Side-chain swaps in a minibinder against a sugar acetyltransferase

The starting design is a 65-residue helical minibinder, modelled against a NeuD/PglB/VioB family sugar acetyltransferase from Bacteroidales. All structures here are computed, and every change in binding is a prediction with no measurement behind it.

Target sequence: MRNLIVFGAGDLGKFIVYNIEMFDSEYNLLGFIDEDISKVGKEFCGLPIFDIDYLQSNTTDELCIVIAISSPVAKEAVAEKLKPYGVEYPNFISPNTWLSKGVKIGHGVLIYPNSLVDFETEIGDFVTINAGCSVGHNVIIGQFSTLAPGVNLAGFTQIEEKANLGIGCCSIQKIKIGSCSTIGGQAMLTKDVESRRTVAGVPAKIIK

Starting design: GALTEEDLLELEQRLVDLFKAGKMEEFKEVYIQMMGYPIDSKSEAFAVAKELVDDEELEEVEAAQ

Predicted structure:
């Protein structure tokens, strides 16, 4: 049984804890870490909430952490803070997920139920794929990116790091979605999105 | 239908205003409207608010942290 800390005492953390037995590995849940000091010392889901200094006192070499934070920039910030502790980041992939042949998955990945990931797609570290997504074949999803529920990506779509794809948005084939971009809910991507841009609408247009 | 340009800009401005006002539950609700998934922590909200503002407004967001 592997020791597990959930980073983030919120809705995603609750999803992980409430559904922990649905994942492939049996974990010993130690508790949560949260950066909100007002939560530290309280309980959430019947487990203690620690601050990050808990990791300085941890003597185990094989501690697992799931980053239960969804926004791309916040996930990266947390991963950077955790780097000195040398922790492991297992994947949490819902059993009701279709993973086609040739899919490559990094570490720290979260995949909610009812998603499809088609052949030869690559999923980077700390990617979050919410429920009901359809990810086409030969897609690349850069690290720390988040797909909200119901995102549909056609084949050969390339998503760079830290992209934030809003609920129900979709792309046509071979779209490049630049780093740190934000895709508004239900936007229809018909052209590449430059890095750090926000787009919305049908067809999607740059709004800033 | 899809969020319009006007809708999205309005929601983004509401996020910034709510963060400055310390109204974290309302911030969460607006973020769900905008993106379809929640955020629950002040530190996560801060990271989001920083990405939504230009350098001129960044000082105000940092002061509200």
């Amino acid at each position: 049984m592997r020791n597990l800390i959930v980073f983030g005492a919120g809705d995603l953390g609750k999803f992980i804890v409430y559904n922990i037995e649905m994942f492939d590995s049996e974990y010993n849940l130690l508790g949560f870490i949260d950066e909100d000091i007002s939560k530290v010392g309280k309980e959430f889901c019947g487990l203690p909430i620690f601050d990050i200094d808990y990791l300085q006192s941890n003597t185990t070499d094989e501690l697992c952490i799931v980053i239960a934070i969804s926004s791309p920039v916040a996930k990266e910030a947390v991963a950077e803070k955790l780097k000195p502790y040398g922790v492991e980041y297992p994947n949490f992939i819902s059993p009701n997920t279709w993973l086609s042949k040739g899919v490559k998955i990094g570490h720290g990945v979260l995949i909610y139920p009812n998603s499809l990931v088609d052949f030869e797609t690559e999923i980077g570290d700390f990617v979050t794929i919410n429920a009901g997504c359809s990810v086409g074949h030969n897609v690349i999803i850069g690290q720390f990116s988040t797909l909200a529920p119901g995102v549909n990506l056609a084949g050969f779509t390339q998503i760079e790091e830290k992209a934030n794809l809003g609920i129900g948005c979709c792309s046509i084939q071979k779209i490049k979605i630049g780093s740190c971009s934000t895709i508004g809910g239900q936007a229809m991507l018909t052209k590449d999105v430059e890095s750090r841009r926000t787009v919305a609408g049908v067809p999607a247009k740059i709004i800033k | 239908g899809a969020l319009t340009e006007e809708d999205l800009l309005e929601l983004e401005q509401r996020l910034v205003d709510l963060f400055k006002a310390g109204k974290m539950e309302e911030f969460k609700e607006v973020y769900i409207q905008m993106m379809g998934y929640p955020i629950d922590s002040k530190s996560e909200a801060f990271a989001v608010a920083k990405e939504l503002v230009d350098d001129e407004e960044l000082e105000e967001v940092e002061a509200a942290q």

The binder's N-terminal loop and first helix lie along the C-terminal part of the target, around G185, I207 and K208. Its second helix reaches target N164, I167 and T182. The following loop lays binder Y37 against target S70, S71, T146 and A148 and passes target D11. The third helix runs from target E35 across the stretch between I69 and A74. Each mutant is made from the best design so far and compared with it.

Q: What does M35H+S41D do?

A: Predicted affinity is lower, and both swaps are dropped. Binder M35, in the second helix, packs against target N164 and T182, and its backbone hydrogen-bonds to that of I167. Binder S41, in the loop, only grazes target D34. The mutant has no reliable pose, so its contacts are unknown. Histidine may fit poorly where flexible methionine lay, or the new aspartate may repel D34, but the two effects cannot be separated.

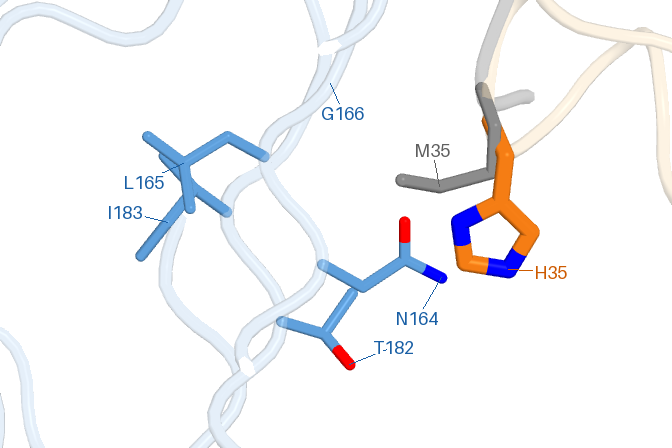
M35H near target N164, L165 and T182, with the old side chain in gray, the new one in orange and target residues in blue. The close-ups each come from a single predicted structure, whose polar contacts are dashed; the discussion ignores those that don't recur across predictions.

Q: How does A47E fare?

A: Predicted affinity is essentially unchanged, and the swap is not kept. Binder A47, in the third helix, rests on target A74, and the longer glutamate reaches A77 as well. Alanines offer its charge no partner, which may be why the added contact brings no clear gain.

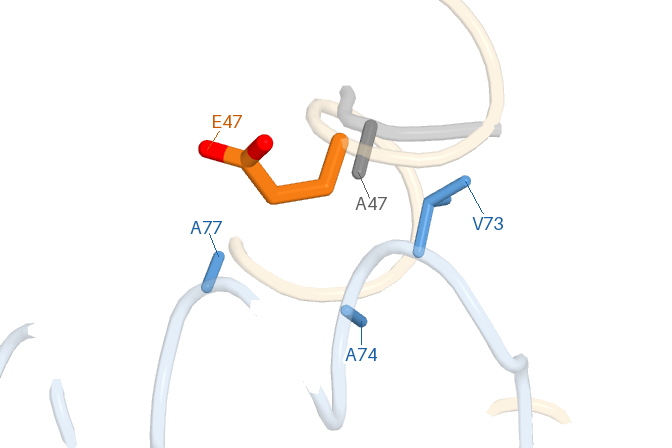
A47E beside target V73, A74 and A77.

Q: What is the effect of L3K?

A: It is expected to reduce affinity, so leucine stays. Binder L3, in the N-terminal loop, makes a backbone-to-backbone hydrogen bond with target G185, and the mutant cannot be placed with confidence. Lysine has the same backbone groups, so that bond alone does not explain the loss. Perhaps the hydrophobic side chain helps to seat the loop.

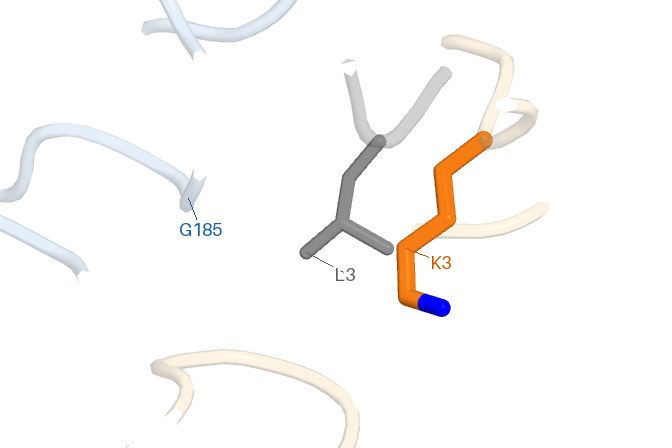
L3K next to target G185.

Q: What happens with E12K+K28N?

A: The pair is predicted to destabilize the complex and is discarded. Binder E12, in the first helix, forms a salt bridge with target K208, while binder K28, in the second, forms one with target D11. The mutant's position is uncertain, but neither pairing can survive: lysine at 12 has the same charge as its former partner, and asparagine at 28 has none. Either change could account for the loss.

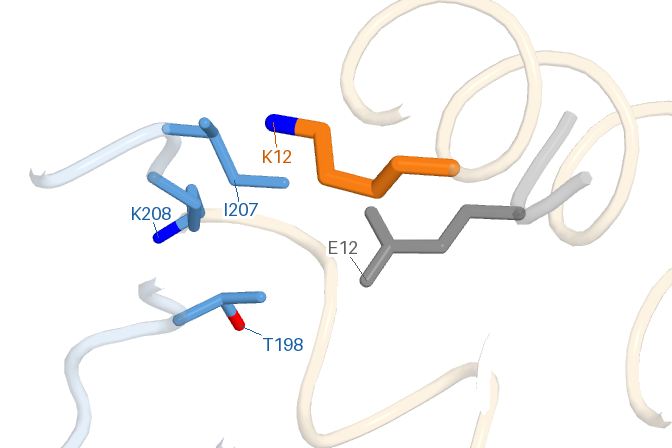
E12K with target T198, I207 and K208.

Q: What does E44R do?

A: Predicted affinity falls, and glutamate is retained. Binder E44, in the third helix, packs against target I69, S71 and A74. It hydrogen-bonds to the backbone of S70 and S71 and to the S71 side chain. Backbone NH groups and a serine hydroxyl make a natural site for a carboxylate. Arginine is larger and donates hydrogen bonds, so it probably cannot use that site, and no dependable pose emerges.

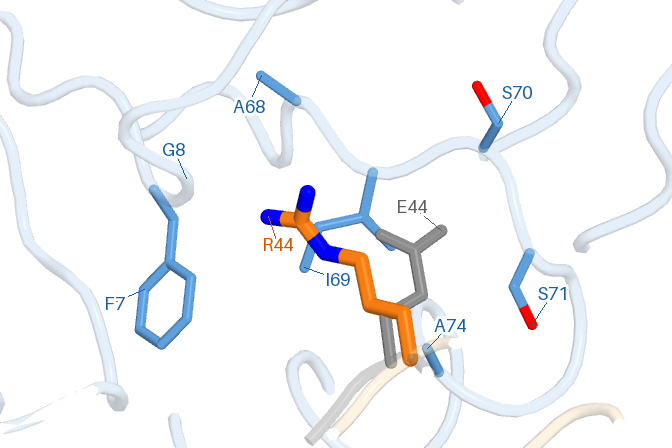
E44R near target A68, I69, S70, S71 and A74.

Q: How does E12R+D40L compare?

A: This mutant is expected to reduce affinity and is set aside, with its placement unresolved. Arginine at binder position 12 gives up the charge that pairs with target K208. Binder D40, in the loop, packs on target G10 and D11 and hydrogen-bonds to the D11 backbone, although its charge lies close to that aspartate's own. Leucine removes the like charge but cannot hydrogen-bond through its side chain. Neither swap can be blamed individually.

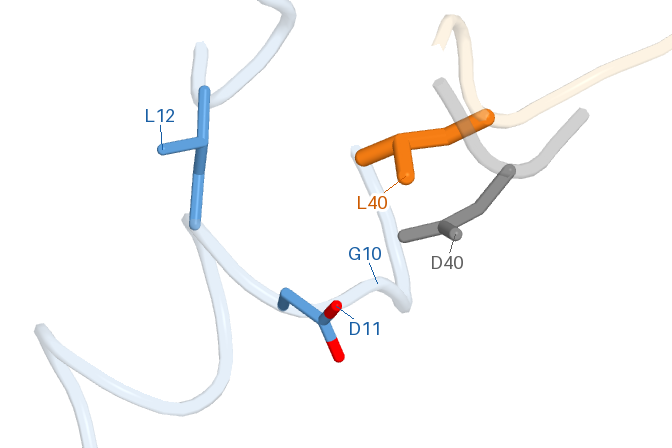
D40L beside target G10, D11 and L12.

Q: And D40N+A47E?

A: Predicted affinity is higher, and both swaps are carried forward in the new best design so far. Binder N40 hydrogen-bonds to the backbone of target D11 and L12 and also to S70, whereas the aspartate's hydrogen bonding involved only D11. The like charge is gone too. Binder E47 again touches target A74 and A77. Since A47E alone made no clear difference, D40N is the likely source of the gain. An amide seems to suit this spot because it stays small and polar without repelling D11.

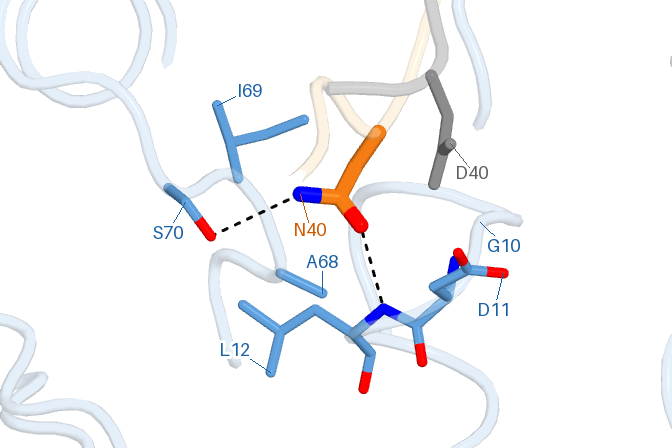
D40N among target G10, D11, L12 and S70.

Q: What follows from K42E?

A: The swap is predicted to destabilize the complex, so it is rejected. Binder K42, in the third helix, lies against target D36 and forms a salt bridge with it. The mutant yields no trustworthy pose. A plausible cause is that glutamate brings negative charge to an already acidic loop, made of target D34, E35 and D36.

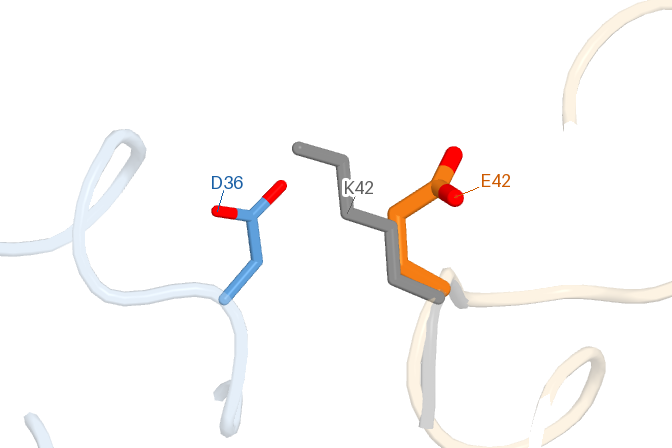
K42E next to target D36.

Q: What does E51M do?

A: Predicted affinity is lower, and the swap is not adopted. Binder E51, further along the third helix, packs against target V73. Methionine might seem a good neighbor for valine, yet the modelled complex becomes uncertain. That packing contact does not explain the preference for glutamate.

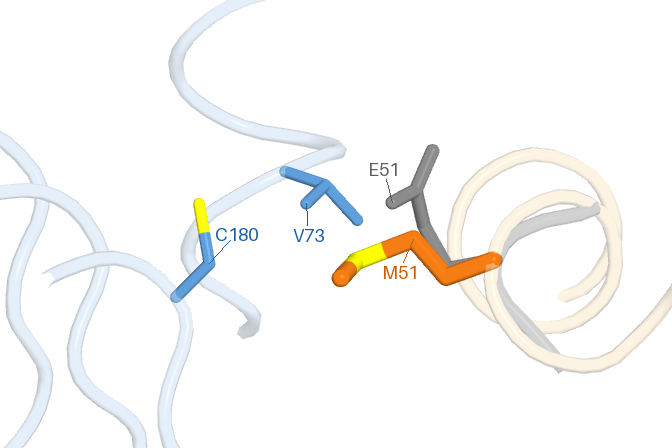
E51M near target V73 and C180.

Q: What is the effect of E44A?

A: It is expected to reduce affinity sharply, and E44 stays. Alanine has no side-chain group to hydrogen-bond with target S70 and S71, and it offers much less surface to I69 and A74. No convincing pose is found. As a small side chain fails along with a large one, the glutamate's own interactions appear to be what matters.

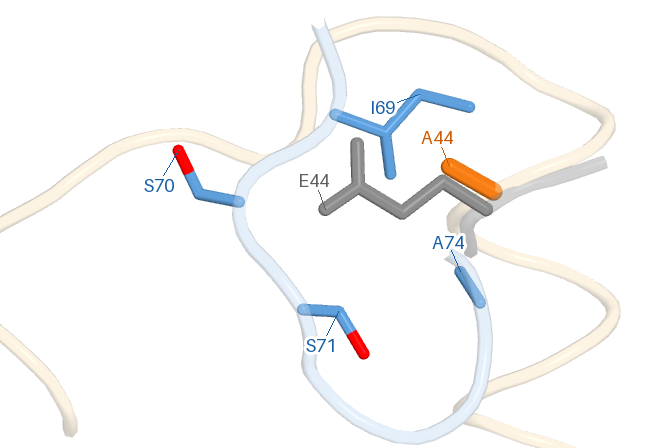
E44A with target I69, S70, S71 and A74.

Q: How does E51R fare?

A: Predicted affinity drops, and this swap is also left behind. Arginine, like glutamate, has a carbon stretch that could lie on target V73, but the mutant has no well-defined placement. Both replacements at binder position 51 remove a negative charge, so that charge may help, although E51 shows no salt bridge with the target.

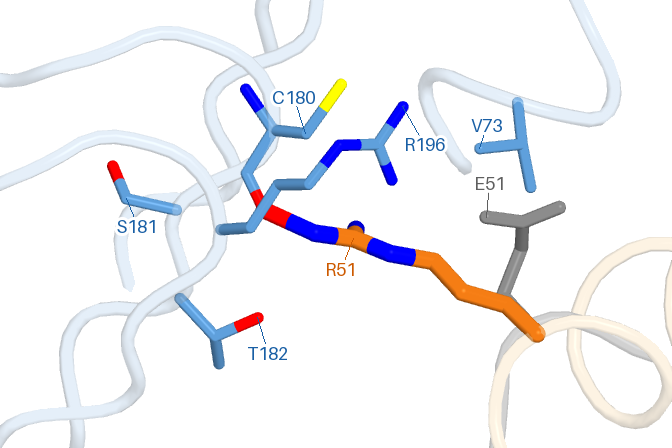
E51R near target V73, C180, T182 and R196.

Q: What happens with E12Q?

A: Predicted affinity is far lower, so glutamate is kept. Binder E12 packs against target K208 as well as pairing with its charge. Glutamine has nearly the same shape but is neutral, and with it the pose is no longer secure. This single swap points to the salt bridge as important, and it fits the losses in both double mutants that changed E12.

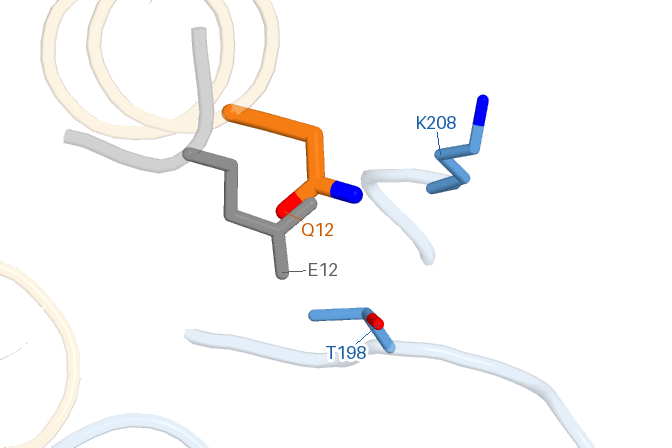
E12Q beside target T198 and K208.

Q: What does E5K do?

A: It is expected to enhance affinity greatly, and the mutant becomes the best design so far. Binder residue 5, early in the first helix, packs on target I207 both before and after the swap. Elsewhere, binder K28 regains its salt bridge with target D11, which had lapsed since the starting design. Binder A2 loses its backbone hydrogen bond to target Q186, and binder Y37 stops packing on target N164. These shifts do not readily explain so large a gain. Lysine may help by making a very acidic binder less negative, but that is conjecture.

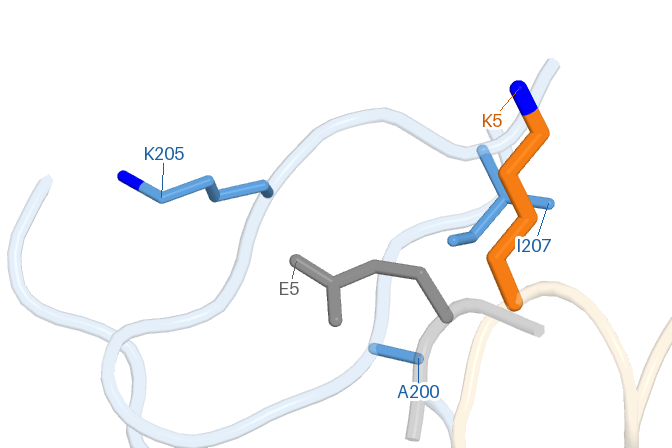
E5K near target A200, K205 and I207.

Q: How does M34Y compare?

A: The swap is predicted to stabilize the complex and joins the best design so far. Binder M34, in the second helix, just brushes target G185, and tyrosine makes similarly faint contact with T182. The clearer changes are nearby: binder L3 now packs on target G185, binder L8 on G184, and binder M35 on L165. The ring may therefore act indirectly, settling its neighbors more closely against the target.

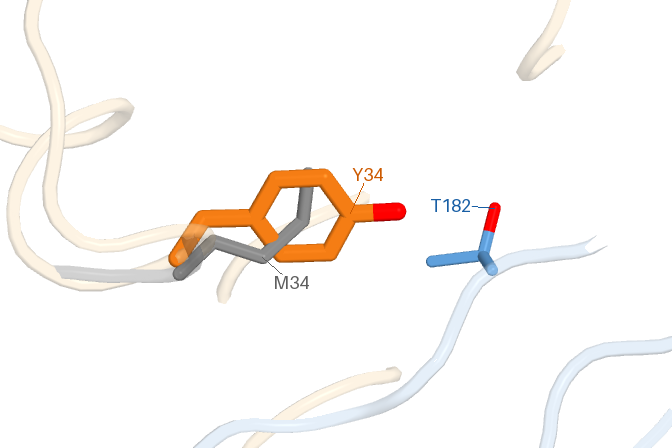
M34Y next to target T182.

Q: What is the effect of E44I?

A: Predicted affinity falls steeply, and the swap is discarded. Isoleucine could in principle pack against target I69 and A74, but it cannot replace the glutamate's hydrogen bonds to S70 and S71, and the binder no longer has a credible pose. Together with arginine and alanine, it suggests that this site needs a well-placed hydrogen-bond acceptor.

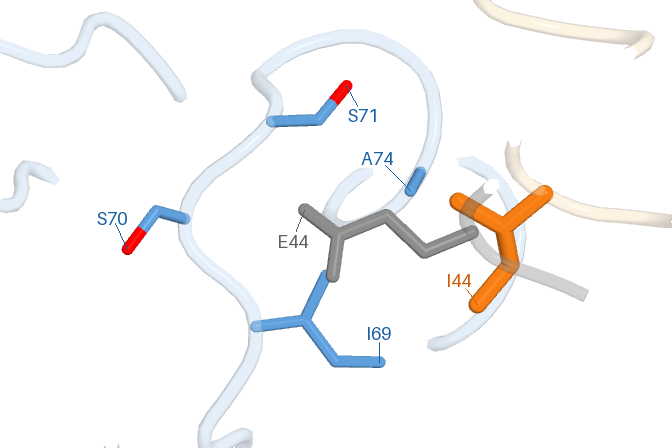
E44I with target I69, S70, S71 and A74.

Q: What happens with E57G?

A: Predicted affinity is about the same, and the swap is not taken up. Binder position 57, in the fourth helix, makes no lasting contact with the target as either residue. Glycine tends to weaken helices, but any such cost does not show in the predicted binding.

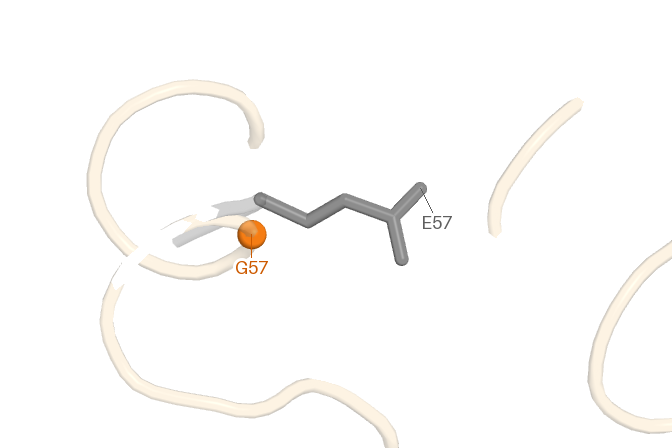
E57G, with no target residue close enough to be drawn.

Q: How does K42Q fare?

A: It leaves predicted affinity much as it was, so lysine remains. In the best design so far, binder K42 packs on target D36 without the earlier salt bridge, and glutamine makes only slight contact there. Set beside K42E, this suggests that avoiding a negative charge matters more than supplying a positive one.

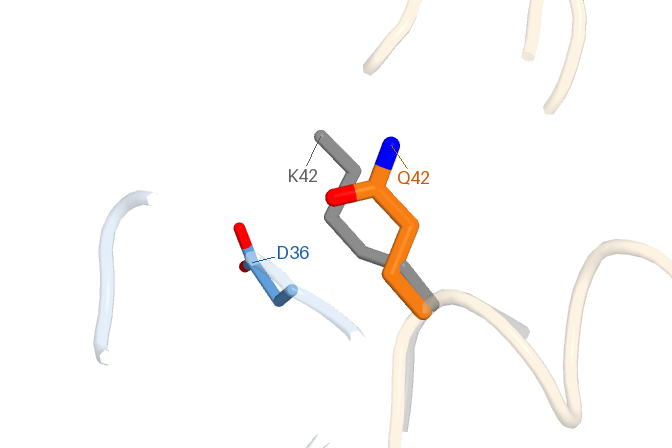
K42Q next to target D36.

The best design overall is E5K+M34Y+D40N+A47E. Its predicted affinity is far higher than that of the starting design, and its interface is modelled with confidence.

Final design: GALTKEDLLELEQRLVDLFKAGKMEEFKEVYIQYMGYPINSKSEAFEVAKELVDDEELEEVEAAQ

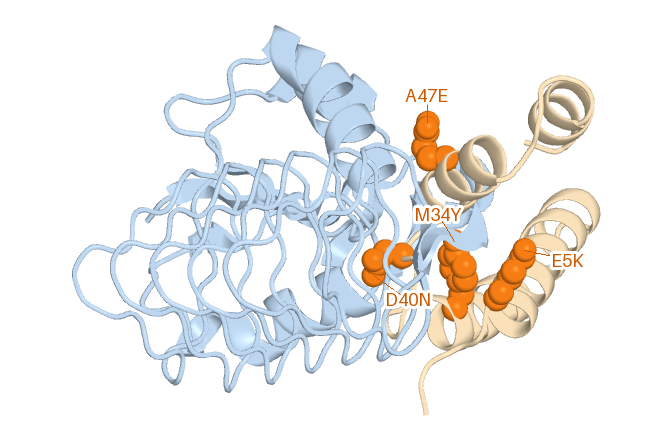
The final complex, with the target in pale blue, the binder in pale orange and side chains that differ from the start as orange spheres.

For this target, the predictions most strongly favor glutamates at binder positions 44 and 12, the first hydrogen-bonding to target S70 and S71 and the second pairing with target K208. They also favor a neutral amide at binder position 40 beside target D11, lysine at 5 over target I207, and tyrosine at 34 near target T182. Leucine at 3 and glutamate at 51 are preferred to the replacements tried, for less clear reasons. Binder K28, Y31, M35, Y37 and S43 also contact the target in the final model, though none was tested alone.

The predictions argue against removing the charge at binder position 12, putting a basic or nonpolar residue at 44 or 51, placing lysine at 3, or setting an acidic side chain at 40 or 42, where it faces a target aspartate. Positions 47 and 57 appear tolerant of the swaps tried.